Target, the molybdopterin synthase sulfur carrier subunit of an unclassified Euryarchaeota archaeon: MRVTVRLMGPYKRAAGIDGDVALDVREPTLGGVLEALAERFPEAGRKLRRSRGKIDPAVWVVLNDAVLRGATPAHAVKDGDRIAFVPIVGGGLR

Starting design, a 78-residue minibinder: SKKERKEMRVRLIETSKPVKYILAKEASEEKKKKLKPLFAVLDKLIKKLEDEDDEDKIDNLVSQAVRILIKIYDILDN

In silico complex, binder last:
């Protein structure tokens, strides 16, 4: 399945992209999206993930214009979804 | 709930602090002019969130605030 991802700030710089990126995702979850990101943009994927498969709590995940309050890798996504990763800047200022 | 509202407010404040620091220290005068009204809107939304108990209204206020953060990052990234 295919999704569109928007990266911002340190994630955008790590990926080196100017706009949104389309990804082919195998597992239909946020975990699958992060895996596809890490395959294509290793540094951006590393910054977005914490150990134990958790998403970095220093990021807002926006799915189809809805902010996910408790974004987990198991959260379902579907074909054509739009995901934005909006950083909490404290985590990106290292 | 009150706890959830406080947590969301804290996250929004934590997000805005380092961006305001970058504005004060590194942003060009052109970027500062564009960013000031966006931070004013963000501060207003965070303040409204402090007094709000309705879950649907809380979700709406948070969504508005995150959209403002996206605009701020668009300016900072360009």
């Amino acid at each position: 399945m295919r999704v569109t991802v928007r990266l911002m700030g340190p994630y955008k710089r790590a990926a080196g992209i100017d706009g949104d990126v389309a990804l082919d995702v195998r597992e239909p979850t946020l975990g699958g999206v992060l895996e596809a990101l890490a395959e294509r943009f290793p540094e951006a994927g590393r910054k977005l993930r914490r150990s134990r498969g958790k998403i970095d709590p220093a990021v807002w995940v926006v799915l189809n214009d809805a902010v996910l309050r408790g974004a987990t890798p198991a959260h379902a996504v579907k074909d054509g979804d739009r995901i934005a990763f909006v950083p909490i800047v404290g985590g990106g200022l290292r | 709930s009150k706890k959830e509202r406080k947590e969301m407010r804290v996250r929004l404040i934590e997000t805005s602090k380092p961006v305001k620091y970058i504005l004060a220290k590194e942003a060009s005068e052109e970027k500062k002019k564009k960013l000031k009204p966006l931070f004013a809107v963000l501060d207003k939304l965070i303040k409204k969130l402090e007094d709000e108990d309705d879950e649907d209204k809380i979700d709406n206020l948070v969504s508005q605030a995150v959209r403002i953060l996206i605009k701020i990052y668009d300016i900072l990234d360009n």

The site centred on the target's strand residues Trp60 and Val86, flanked by its loop residues Met8, Val67, Arg69 and Ile88. The binder faced this largely hydrophobic surface with helices 1 and 3. All structures and binding changes were computed, and none was checked by experiment. Each step was compared with the template, the best design up to that point. Residues belong to the binder unless assigned to the target.

The first step, Arg11Trp, was predicted to weaken affinity for the target. Arg11, in helix 1, had hydrogen-bonded to the backbone of target Pro57 and Val59 while lying against target Trp60 and Ile88. With tryptophan, no reliable complex was obtained. A rigid indole probably could not reproduce arginine's long reach and array of hydrogen-bond donors.

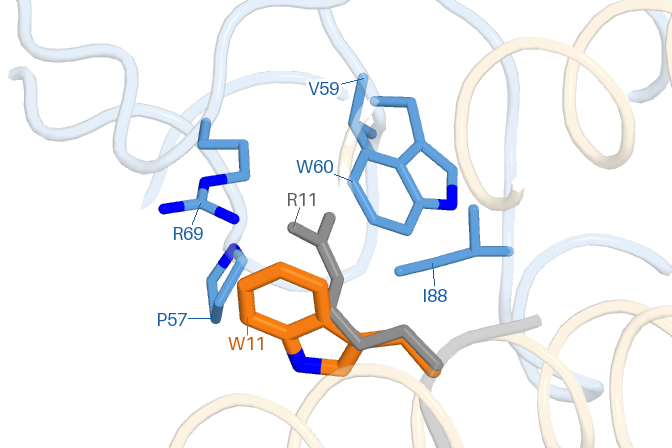
Arg11Trp near target Pro57, Val59, Trp60 and Ile88, with the old side chain in gray, the new one in orange and target residues in blue. Each close-up shows one of several predicted models, with close polar atoms joined by dashes; the text goes by what most predictions agree on, which may be fewer bonds.

Glu4Asp appeared inconsequential for predicted binding, and the template was retained. The shorter acid, near the start of helix 1, lost the salt bridge to target Arg69. Glu55 in helix 3 paired with that arginine instead, which may have offset the loss.

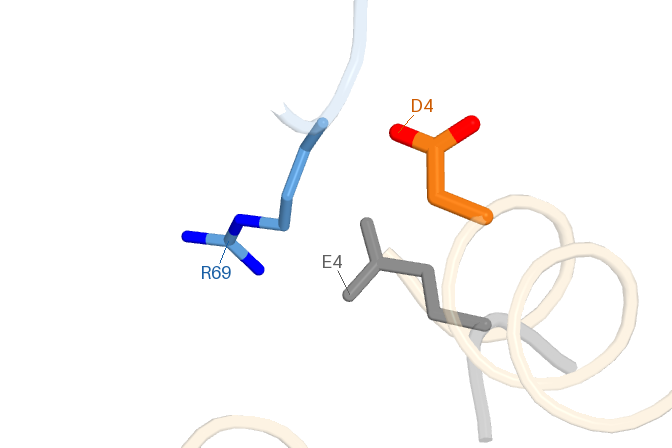
Glu4Asp and target Arg69.

Leu12Ile together with Ile70Glu made predicted binding weaker. Leu12 had rested on target Trp60, and Ile70, in helix 3, on target Met8 and Val86. The variant could not be placed on the target with confidence. Either altered branching beside the tryptophan or a charge on a hydrophobic patch could have been responsible.

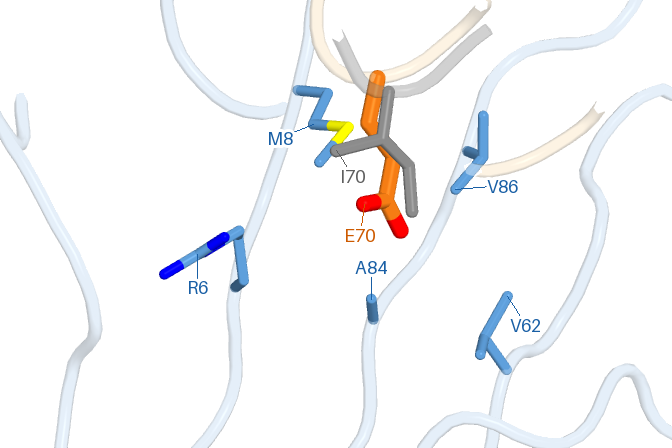
Ile70Glu with target Arg6, Met8, Val62, Ala84 and Val86.

With Glu4Trp, the binder was expected to bind about as tightly. Tryptophan lay against target Arg69, and Glu55 again supplied the salt bridge. Leu69 gained contact with target Trp60, whereas Val62 lost it; Met8 left target Arg69, and Arg11 lost its bond to target Val59. The changes apparently balanced, and the swap was not kept.

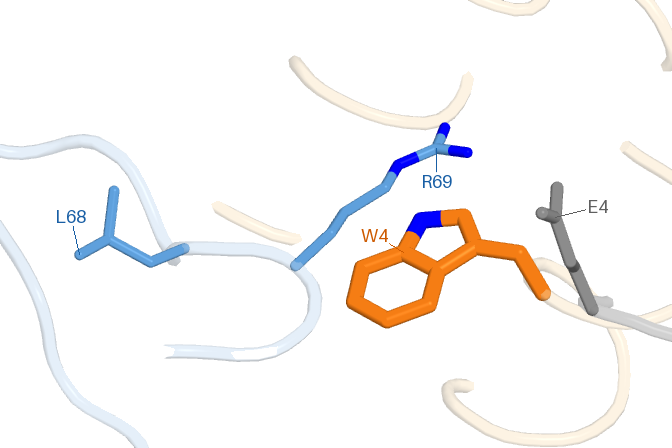
Glu4Trp beside target Leu68 and Arg69.

The step combining Val19Leu and Ser63Asn greatly improved predicted affinity and gave a new template. Ser63, in helix 3, had only grazed target Asp65 and Val67, whereas the longer asparagine hydrogen-bonded to the backbone of target Val67. Leu19, in helix 1, did not keep valine's contact with target Val89, and Val62 moved off target Trp60. The new hydrogen bond was a plausible source of the gain, although neither swap was tested alone.

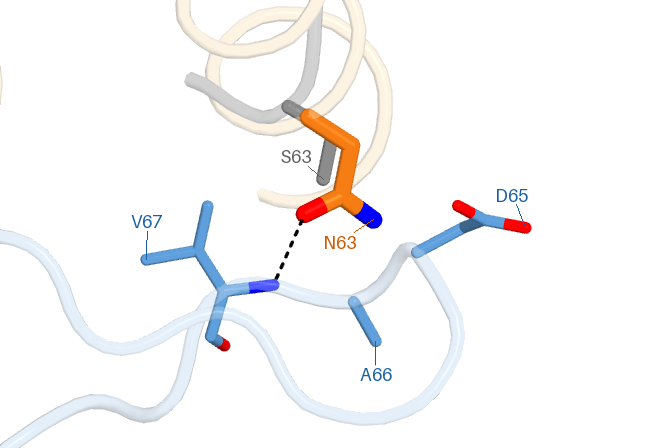
Ser63Asn with target Asp65, Ala66 and Val67.

Ala27Val with Ile70Glu appeared highly detrimental to binding in the prediction. Position 27, in a loop, had no lasting target contact as either residue. Glu70 still lay against target Met8 and Val86 and added a salt bridge to target Arg6. The cost of placing a carboxylate on nonpolar side chains may have outweighed that pairing, though an effect of Val27 could not be excluded.

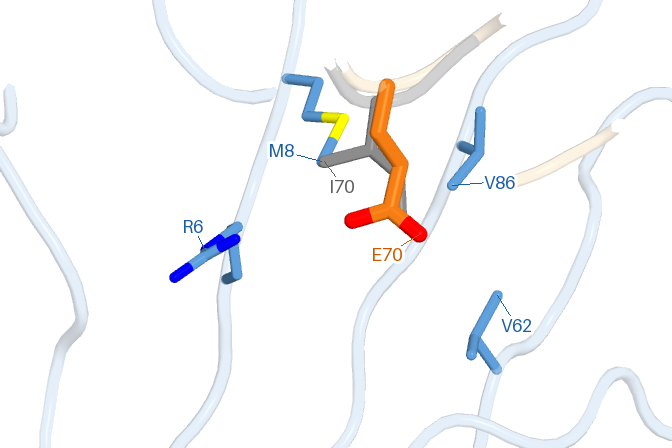
Ile70Glu with target Arg6, Met8, Val62 and Val86.

Asn63Ser and Tyr73His together made computed binding much weaker. The return to serine removed the hydrogen bond to target Val67. Tyr73, in helix 3, had covered target Met8, Gly9, Val86 and Pro87 and hydrogen-bonded to the backbone of that proline. The smaller histidine retained only the packing on target Met8 and Pro87. Both swaps thus cost contacts, and their shares could not be separated.

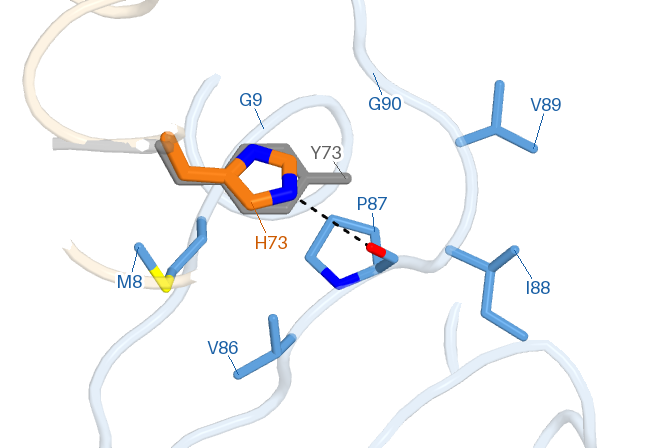
Tyr73His with target Met8, Gly9, Val86 and Pro87.

With Tyr73Ala alone, the binder was predicted to bind far less tightly. Alanine lost all of the tyrosine's interactions and touched only target Leu93. Nearby Asp77 also lost its hydrogen bond to the backbone of target Gly9. The ring therefore seemed both to cover the hydrophobic patch and to help position the end of helix 3.

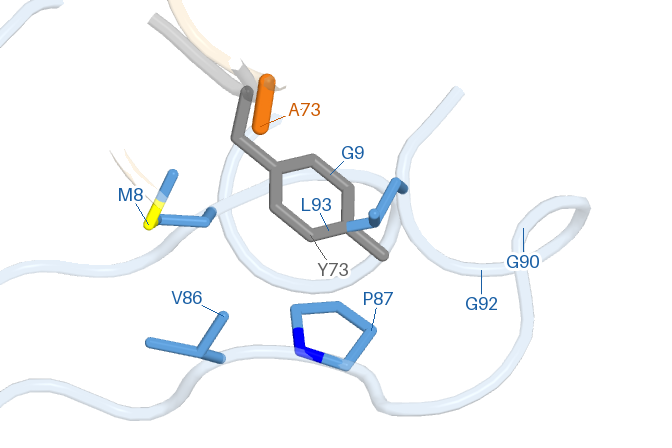
Tyr73Ala with target Met8, Gly9, Val86, Pro87 and Leu93.

Glu55Trp plus Asp74Asn, both in helix 3, left predicted affinity essentially as it was, and neither was adopted. In this template, Glu55 formed a salt bridge with target Arg69 and Asp74 with target Arg6. Trp55 packed against its arginine instead, while Asn74 made no stable contact. Neither ion pair appeared indispensable, perhaps because water competes well for charges at the edge of an interface.

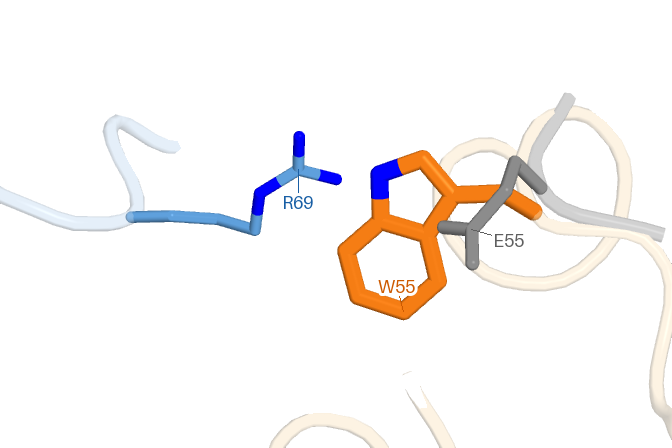
Glu55Trp and target Arg69.

Ile70Ala appeared strongly detrimental to modelled binding. Alanine still touched target Met8 but no longer reached target Val86. Val66 picked up contact with that valine, while Thr15 in helix 1 lost its hydrogen bond to target Trp60. Together with the glutamate variants, this single swap suggested that position 70 needed a bulky, nonpolar side chain.

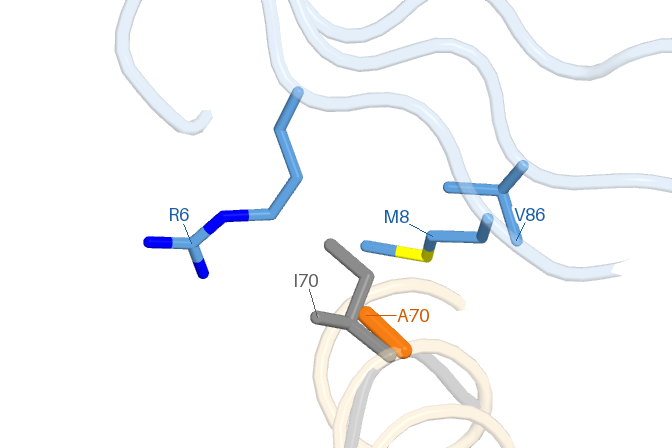
Ile70Ala with target Arg6, Met8 and Val86.

Leu69Thr made predicted binding weaker. Leu69, in helix 3, had only brushed target Trp60 and Val86, and threonine stayed in marginal contact with the valine alone. So small a change in contacts hardly explained the result. Threonine's polarity and lower helix propensity may have unsettled the binder itself.

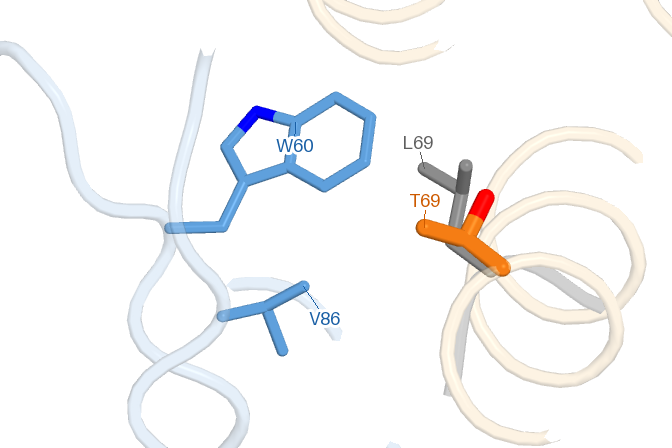
Leu69Thr near target Trp60 and Val86.

With Glu26Asp and Lys31Gln, the binder was expected to bind less tightly. Neither position, at the end of helix 1 and in helix 2 respectively, made a persistent contact with the target before or after the swaps. The interface offered no explanation for the decline.

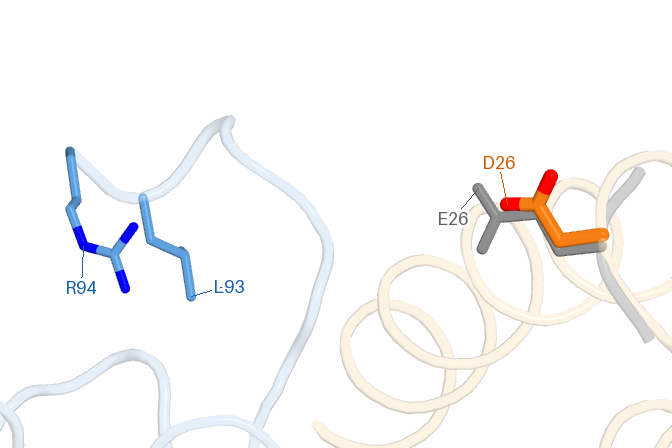
Glu26Asp with target Leu93 and Arg94.

The pair Leu12Val and Ala27Met sharply weakened predicted affinity. Leu12 had lain on target Trp60, while Ala27 was out of contact, and the variant yielded no dependable bound arrangement. This echoed the step containing Leu12Ile. Valine and isoleucine both branch close to the backbone and may have fitted the tryptophan poorly, but each came with a second swap, so this remained an inference.

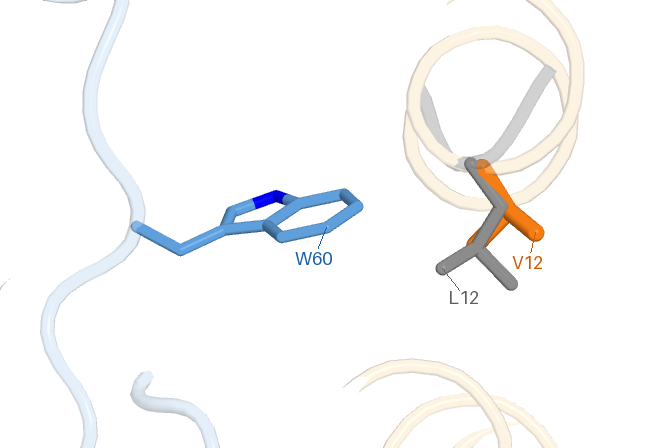
Leu12Val and target Trp60.

Asp74Pro appeared detrimental to computed binding. The salt bridge to target Arg6 disappeared and Tyr73 lost contact with target Gly9, although Leu19 now touched target Val89. The earlier Asn74 variant had lacked the same salt bridge without a net penalty. Distortion of helix 3 beside Tyr73 was therefore the likelier cause, since proline cannot donate a helical backbone hydrogen bond.

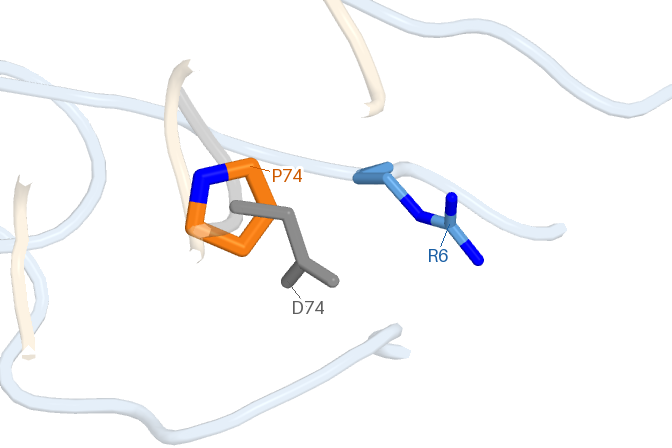
Asp74Pro and target Arg6.

Val66Ile made predicted binding stronger and was carried into the template. Val66, in helix 3, had sat against target Trp60 and Val67. Isoleucine kept those contacts and also reached target Val62. Its additional carbon probably filled spare room in this hydrophobic cluster without changing the branching near the backbone.

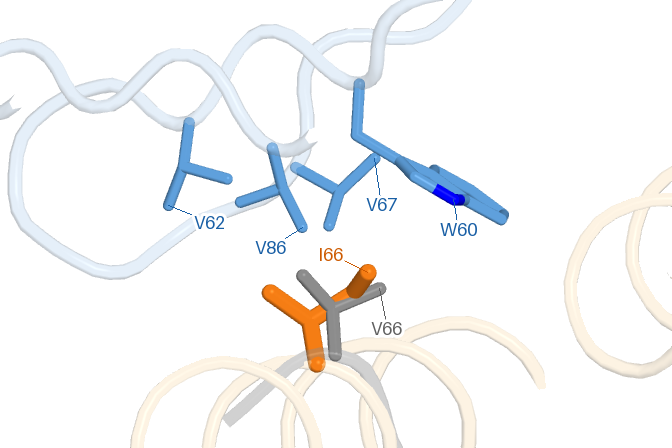
Val66Ile among target Trp60, Val62, Val67 and Val86.

With Glu14Asn, the binder was predicted to bind about as tightly, and the template stayed unchanged. Both side chains at this helix 1 position only skimmed target Ile88. The negative charge apparently contributed little there.

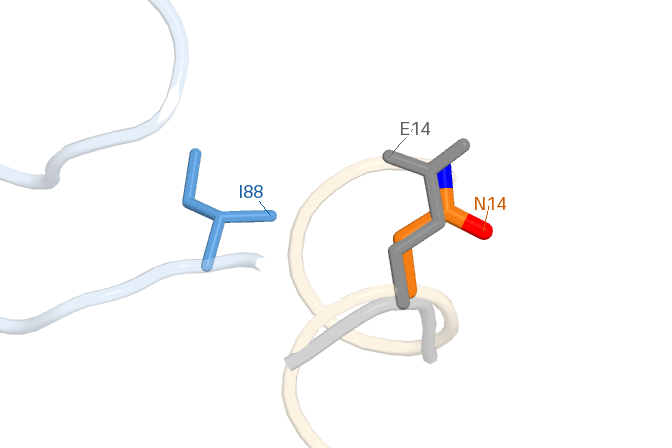
Glu14Asn near target Ile88.

Met8Arg combined with Tyr73Phe greatly weakened predicted affinity. The binder's Met8, in helix 1, had packed against target Trp60 and Arg69. Arginine lost that packing and brought a positive charge close to target Arg69. Phe73 still covered target Met8, Val86 and Pro87 but lost contact with target Gly9 and, lacking a hydroxyl, the hydrogen bond to the proline backbone. Charge repulsion, the missing bond or both could have accounted for the loss.

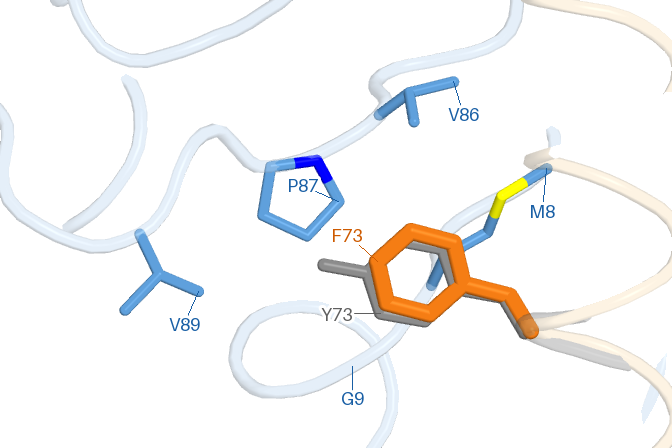
Tyr73Phe with target Met8, Gly9, Val86 and Pro87.

Met8Leu in the binder appeared beneficial to predicted binding and entered the template. Leucine kept the methionine's partners, target Trp60 and Arg69. In helix 3, Asn63 gained contact with target Ala66, and Arg67 hydrogen-bonded to the backbone of target Asp65. The less flexible, helix-favoring leucine may have seated the binder better, as its own contacts did not explain the gain.

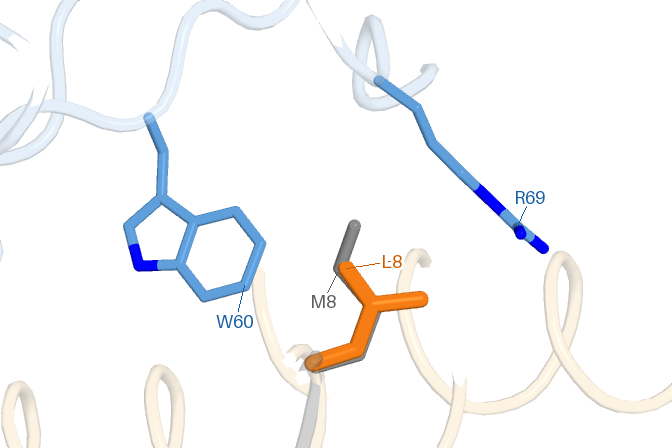
The binder swap Met8Leu with target Trp60 and Arg69.

Arg11Met made computed binding much weaker. Methionine stayed against target Trp60 and reached target Ile88, Gly90 and Gly91, but could not hydrogen-bond to the backbone of target Pro57 and Val59. Glu14 and Thr15 gained interactions with target Val89, while Thr15 lost its bond to target Trp60 and Asn63 its contact with target Ala66. Added packing apparently did not replace arginine's polar anchoring, in line with the tryptophan result.

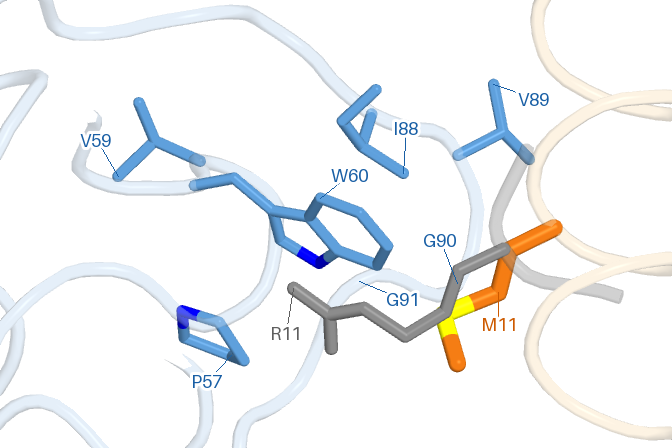
Arg11Met with target Pro57, Val59, Trp60, Ile88, Gly90 and Gly91.

The best design overall carried Met8Leu, Val19Leu, Ser63Asn and Val66Ile. It was predicted to bind far better than the starting design, with a confidently modelled interface.

Final design: SKKERKELRVRLIETSKPLKYILAKEASEEKKKKLKPLFAVLDKLIKKLEDEDDEDKIDNLVNQAIRILIKIYDILDN

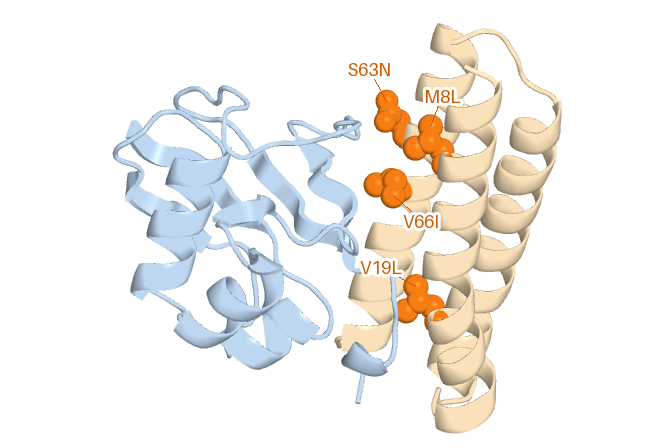
The whole final complex, with the target in pale blue, the binder in pale orange and the side chains that differ from the start as orange spheres.

Overall, the predictions favored close nonpolar packing across two neighboring target patches. Around target Trp60, leucine outperformed methionine at binder position 8 and isoleucine outperformed valine at 66. Leucine was best retained at 12, on evidence from paired swaps, and at 69. Over target Met8 and Val86, the predictions called for a bulky hydrophobic residue at 70 and a large ring at 73, where no variant matched the one with tyrosine.

They also favored polar side chains that reached the target's backbone: Arg11 to target Pro57 and Val59, Tyr73 to target Pro87, and probably Asn63, introduced alongside Leu19, to target Val67. Thr15, Arg67 and Asp77 added hydrogen bonds but were never varied. Individual salt bridges to target Arg69 and Arg6 seemed replaceable, and positions 4, 14 and 55 tolerated the swaps tried.

The predictions argued against a hydrophobic residue at 11, truncation at 70 or 73, and proline within helix 3. Less certainly, because other swaps accompanied them, they disfavored an acid at 70, isoleucine or valine at 12, and a positive charge at 8 beside target Arg69.